The target was a DUF5659 domain-containing protein from Bacillota.

Target sequence: MDNRKIYSLNLAAYIYKSGMEYTVHKDLEKEGLKYFSFNTDVTEVIEEYKQNRELQDFIRCYKKIKDDIHN

Starting binder: SLEKILKKLLKAKNAEEFEKILDKKKDKLADLVANAKDPEKALKKVLKARNKIIDNMMDDDQEKVIEIISKQIKFIRKKIAEKENQ

Backbone model:
């Protein structure tokens, strides 16, 4: 069980794609936020996610397009 | 107005820009919520804006913004409580 609180949908999806399972929780200290908690240590998968330059570039571009079309 | 401040925060592209805007507006934002006709409804607007701000940022910036805005929300709650006791 990993105590790490994951708020990012993109990161949570990446970890989930790797075959890990999660539960969703209300954050008792951060009002109105929810986070994902995964059932195993996700440290290495998170580093893989961060170092995936093509994926990170795509996410950055997606957020720019999403922001521009809604503004 | 509350909406004007929230729109400025929504345009922040990263945690540094978000923090600069919030530092200038934190007292005014809290006063606008606490003095609103319905402070709980005004606070819900802030919470909704927070979720959208976080969603628009890259992961490293999200974590920093979550910590910064959570402190602001606690400050707003304190102001609401102080106003109710006046």

All structures and binding outcomes here were predicted by computation, and none was measured.

The first mutant, K13Q+L43F+D59Q, gave a large predicted loss. In the starting binder, loop residue Lys13 formed a salt bridge with target Asp67, Leu43 in helix 3 grazed target Glu31, and Asp59 in helix 4 hydrogen-bonded to target Ser8 and Tyr49. The glutamines removed two interacting charges, which may have mattered, but the mutant could not be placed reliably on the target and no single substitution could be blamed.

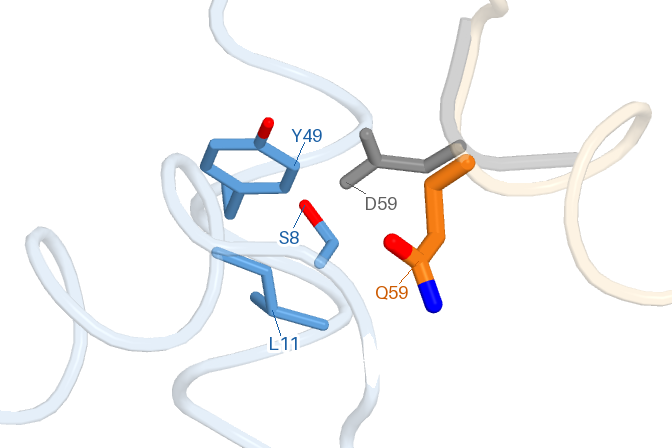
D59Q, with the mutant laid onto the earlier pose: old side chain in gray, new in orange, and target Ser8, Leu11 and Tyr49 in blue. In every panel, a dashed line is a polar contact in that particular model; the text goes by what most predictions agree on, which may be fewer bonds.

Q62M was predicted to boost binding and became the working design. Gln62 in helix 4 had rested against target Ser8, whereas methionine reached Tyr7 as well. Its flexible, nonpolar side chain probably suited the aromatic ring better than an amide did.

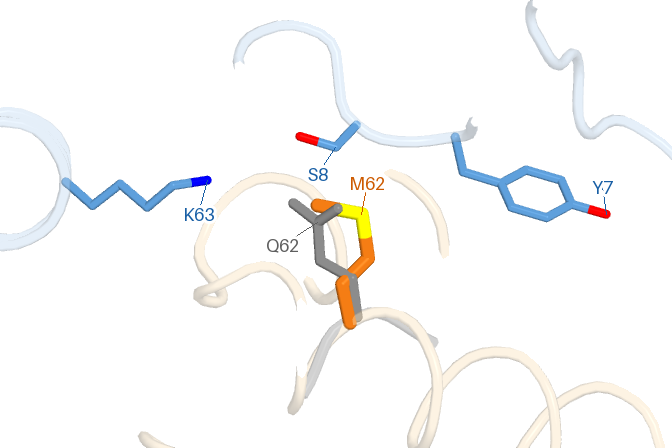
Q62M with target Tyr7, Ser8 and Lys63.

For K13Y+E67W, the predicted effect was strongly negative. Lys13 had no stable contact in the working design, and tyrosine there only brushed target Arg60. In helix 4, Glu67 gave up a salt bridge to target Lys30 for a tryptophan that found no lasting partner. Binder Asp55 and Met57 also lost backbone hydrogen bonds to target Lys63, so the changes extended beyond the substituted sites.

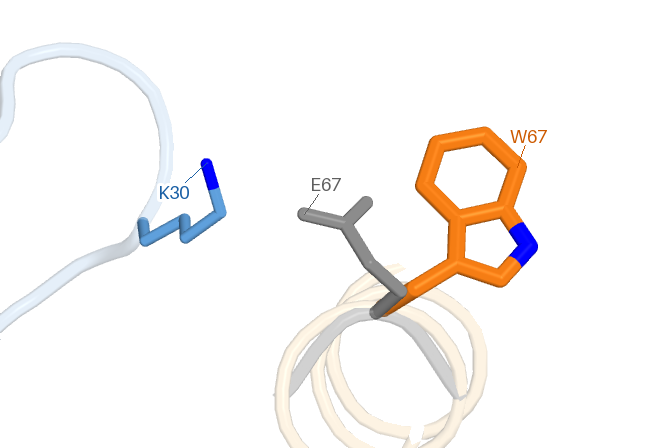
E67W with target Lys30.

I66L+S70D, both in helix 4, was expected to be a weaker binder. Ile66 had packed against target Tyr7, Lys30 and Leu33, and leucine no longer reached Lys30. Asp70 lay against that lysine as serine had, without forming a salt bridge, while the existing bridge from binder Glu67 disappeared. Either the altered branching or the added charge could have disturbed this patch.

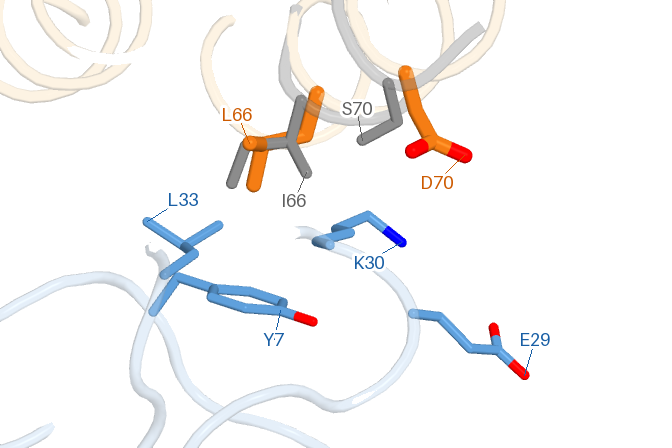
I66L+S70D with target Tyr7, Glu29, Lys30 and Leu33.

R50I+M62Q was predicted to diminish binding sharply. Arg50 in helix 3 had hydrogen-bonded to the backbone of target Glu31 and Gly32 and leaned on Leu33, which isoleucine only skimmed. Restoring Gln62 gained a hydrogen bond to the backbone of target Ser8 but surrendered the packing on Tyr7. Undoing the earlier gain likely explained part of the loss, though the share due to Ile50 was unclear.

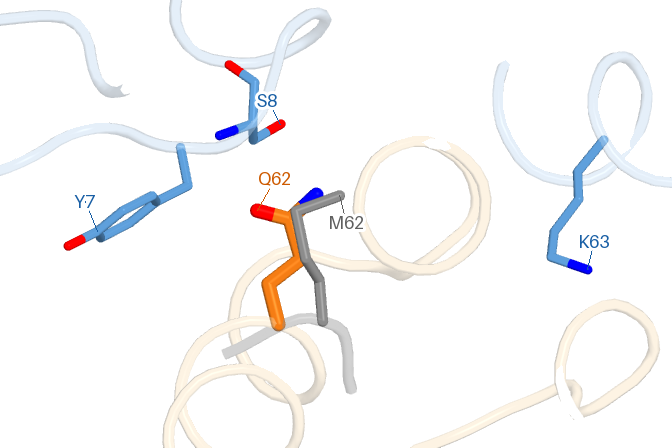
M62Q with target Tyr7, Ser8 and Lys63.

L47Y brought a predicted loss. Leu47 in helix 3 sat against target Glu31, and tyrosine kept that contact while adding a hydrogen bond to the same residue. The contacts did not explain the result, a reminder that an extra hydrogen bond need not be a net benefit.

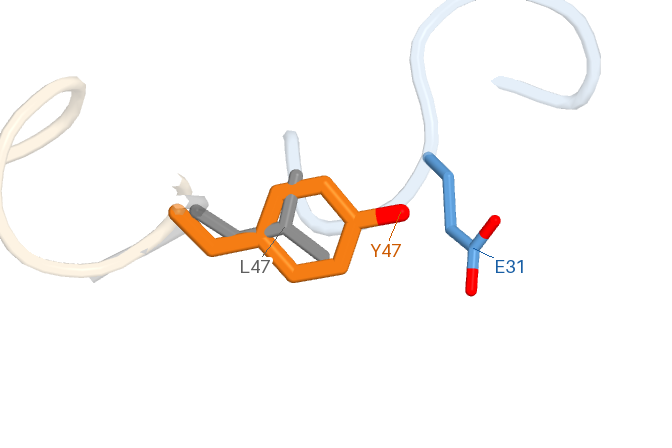
L47Y with target Glu31.

R50S+N51S brought a predicted gain and was carried forward. Neither serine in helix 3 held a steady contact, so Arg50's hydrogen bonds went, along with Asn51's light touch on target Gly32 and Leu33. Elsewhere, binder Lys13 gained a backbone hydrogen bond to target Lys63 and packing against Asp67, and binder Leu47 reached target Gly32. Binder Asp55 and Met57 lost their bonds to target Lys63, and Asp55 its salt bridge to target Lys66. Smaller side chains may have let the binder settle differently, but neither serine could be credited alone.

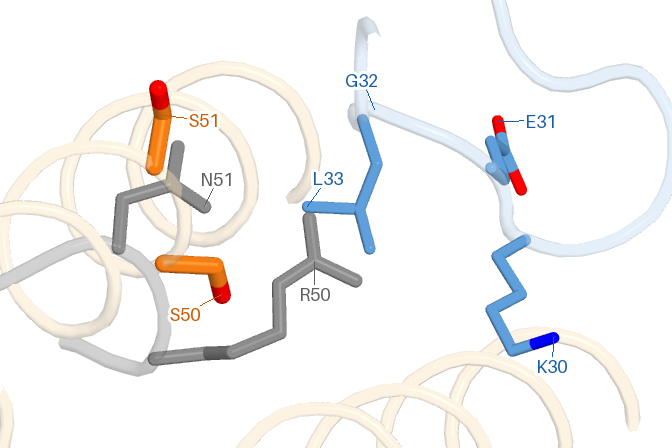
R50S+N51S with target Lys30, Glu31, Gly32 and Leu33.

The D55S+N56K mutant was expected to be a much weaker binder. Asp55, near the end of helix 3, had by now come to rest on target Leu9, a contact that serine lost. Lys56 preserved Asn56's backbone hydrogen bond to target Lys63, but binder Lys13 slipped off target Asp67 and binder Leu47 off target Gly32. Reduced packing and a new positive charge near target lysines were both plausible causes.

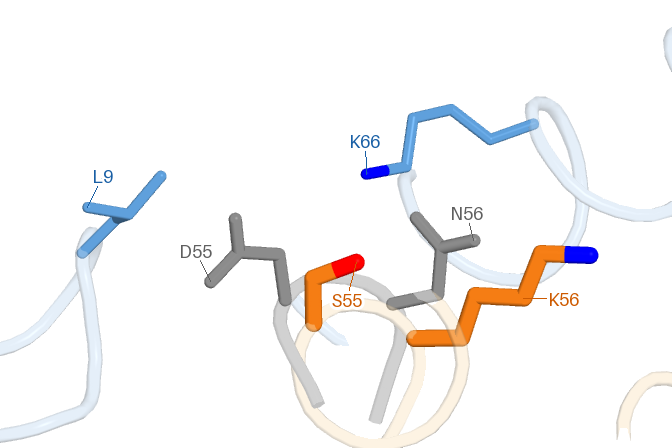
D55S+N56K with target Leu9 and Lys66.

With K13E+D55Y+S70Y, the predicted effect was positive, and all three substitutions entered the working design. Tyr55 kept the contact with target Leu9, added Leu33 and hydrogen-bonded to the backbone of Lys34. Where Ser70 had touched only target Lys30, Tyr70 spread across Lys30, Glu31 and Leu33 and bonded to the Glu31 backbone. Each tyrosine thus combined broad packing with a polar anchor.

Binder Glu13 retained the lysine's contacts and added a hydrogen bond to target Asn71, although it put negative charge near target Asp67 and Asp68. Binder Lys11 also reached Asn71. This mutant alone could not show which substitution mattered most.

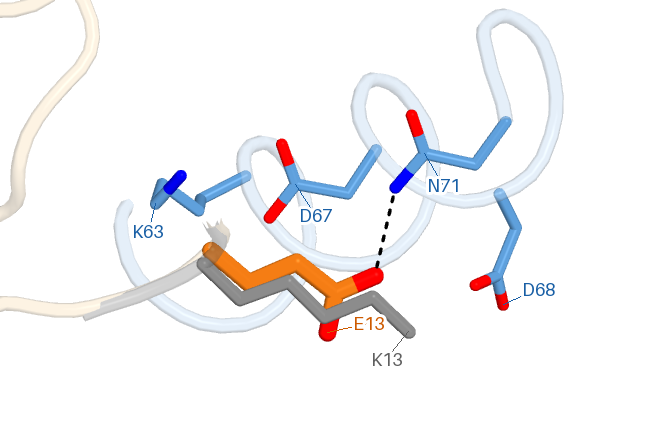
K13E with target Lys63, Asp67, Asp68 and Asn71.

Y70F produced a large predicted loss. Phenylalanine still covered target Lys30 and Leu33 but lost both the packing on Glu31 and the hydrogen bond to its backbone. Since only a hydroxyl had been removed, that group appeared important for holding this target loop. New contacts from binder Ser51 to target Gly32 and from binder Tyr55 to target Tyr7 did not compensate.

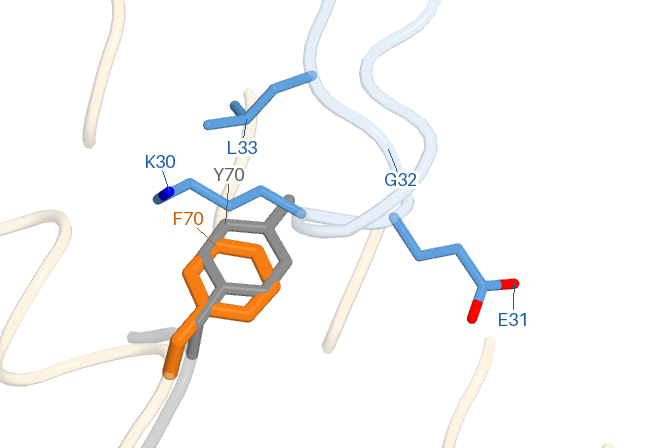
Y70F with target Lys30, Glu31, Gly32 and Leu33.

The predicted effect of N56G was roughly neutral, and the working design kept Asn56. The hydrogen bond to target Lys63 came from the binder's backbone, so glycine made it too, suggesting that the asparagine side chain contributed little.

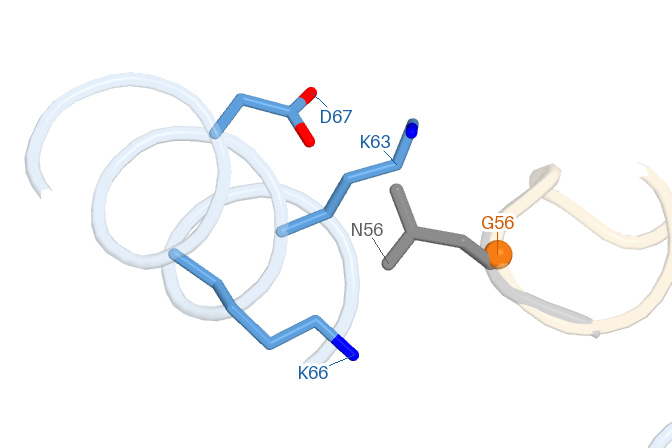
N56G with target Lys63, Lys66 and Asp67.

E13H left predicted binding about the same and was not adopted. Histidine maintained the backbone bond to target Lys63, the packing on Asp67 and the hydrogen bond to Asn71. It also removed the like-charge pairing with target Asp67 and Asp68, so that repulsion was probably either mild or offset by something else.

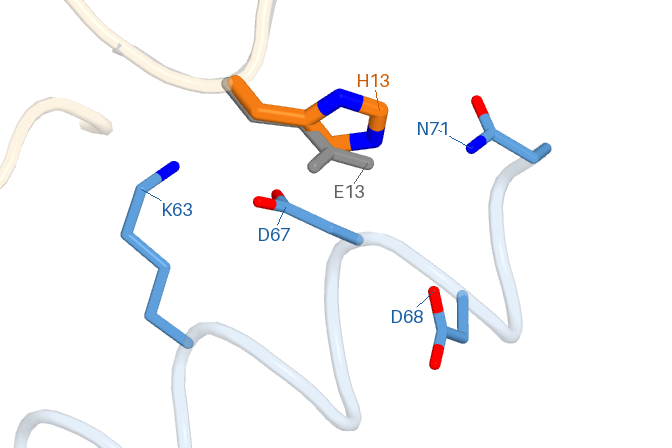
E13H with target Lys63, Asp67, Asp68 and Asn71.

D59G was predicted to diminish binding greatly. Removing the aspartate side chain erased its hydrogen bonds to target Ser8 and Tyr49, and the binder shifted position. Gly59 made a backbone hydrogen bond to target Gln56, while binder Leu10 and Ala12 replaced Glu13 as partners of target Lys63. A carboxylate is a good acceptor for hydroxyl groups, and this one seemed to fix the binder's alignment, though glycine may also have loosened the start of helix 4.

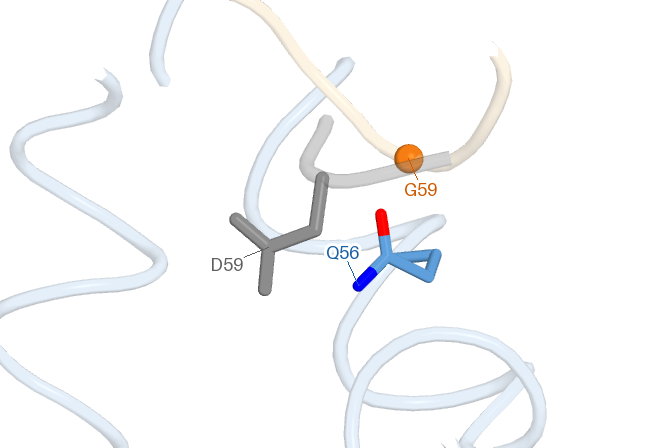
D59G with target Gln56, the old binder laid onto the new pose.

The reversion Y55D had a strongly negative predicted effect. Aspartate found no steady partner, losing the packing on target Leu9 and Leu33 and the bond to the Lys34 backbone. This isolated the value of Tyr55, and a short, charged side chain was presumably a poor match for the leucines.

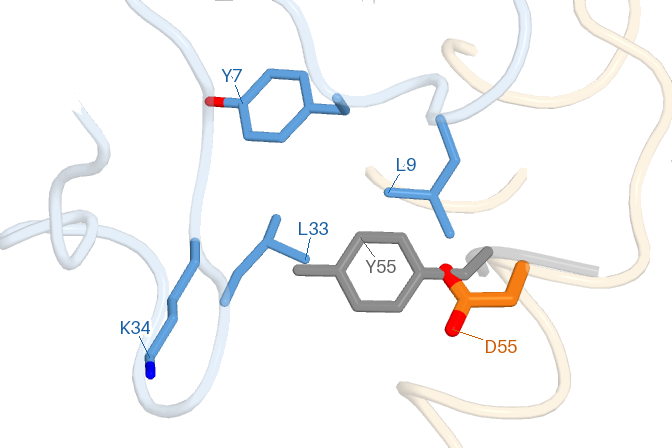
Y55D with target Tyr7, Leu9, Leu33 and Lys34.

Y70S, another reversion, was expected to be a far weaker binder. Serine only grazed target Glu29 and Lys30, and a regained contact between binder Ile73 and target Glu31 did not make up for the missing tyrosine. Together with Y70F, this suggested that the position needed both ring and hydroxyl, with the ring supplying packing and carrying the hydroxyl out to the target backbone.

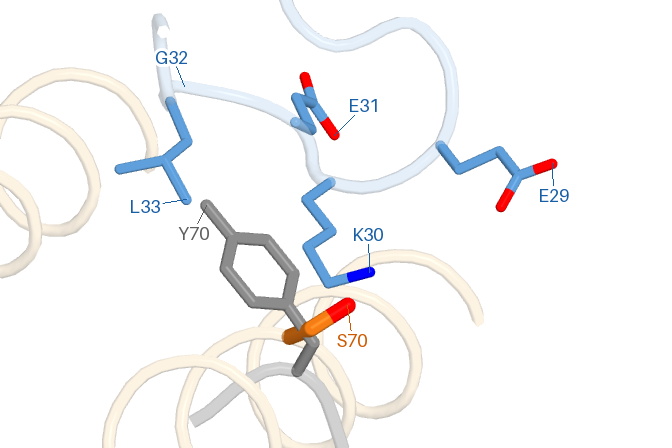
Y70S with target Glu29, Lys30, Glu31, Gly32 and Leu33.

E13L+Y55L led to a large predicted loss. Leu13 kept the contacts with target Lys63 and Asp67 but lost the hydrogen bond to Asn71. Leu55 touched target Leu9 but missed Leu33 and the Lys34 backbone. Given Y55D, losing the tyrosine was a likely contributor, although the two substitutions were not tested separately.

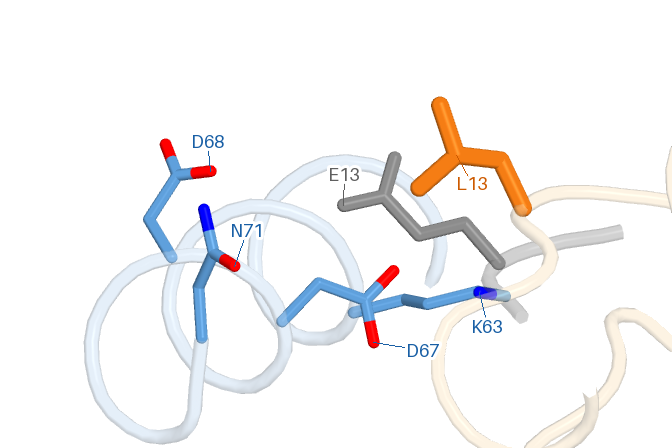
E13L with target Lys63, Asp67, Asp68 and Asn71.

The best design overall carried K13E+R50S+N51S+D55Y+Q62M+S70Y. Its interface was modelled with confidence, and it was expected to be a much stronger binder than the starting design.

Final sequence: SLEKILKKLLKAENAEEFEKILDKKKDKLADLVANAKDPEKALKKVLKASSKIIYNMMDDDMEKVIEIIYKQIKFIRKKIAEKENQ

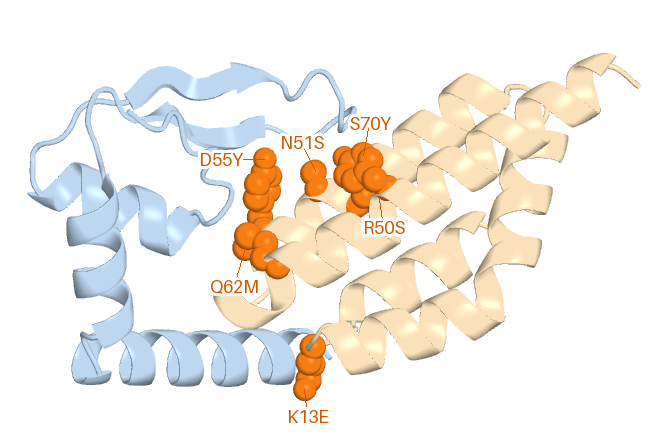
The whole final complex, with the target in pale blue, the binder in pale orange and side chains that differ from the start as orange spheres.

Against this target, the predictions most clearly favored three binder residues: Tyr55 to cover target Leu9 and Leu33 and bond to the Lys34 backbone, Tyr70 to lie along the target's Lys30 to Leu33 loop and bond to its backbone, and Asp59 to engage target Ser8 and Tyr49. They also preferred methionine to glutamine at binder position 62, beside target Tyr7, and leucine to tyrosine at 47. Small side chains at 50 and 51 were favored as a pair, while the support for Ile66 came only from a double mutant. Binder Met58, against target Ile59, Arg60 and Lys63, and binder Arg77, paired with target Glu31, were part of the interface but were never varied.

There was more freedom where the binder's backbone made the bond to target Lys63: position 13 accepted glutamate or histidine, and position 56 asparagine or glycine. The predictions argued against shrinking either tyrosine, removing the hydroxyl at 70 or stripping the side chain from 59.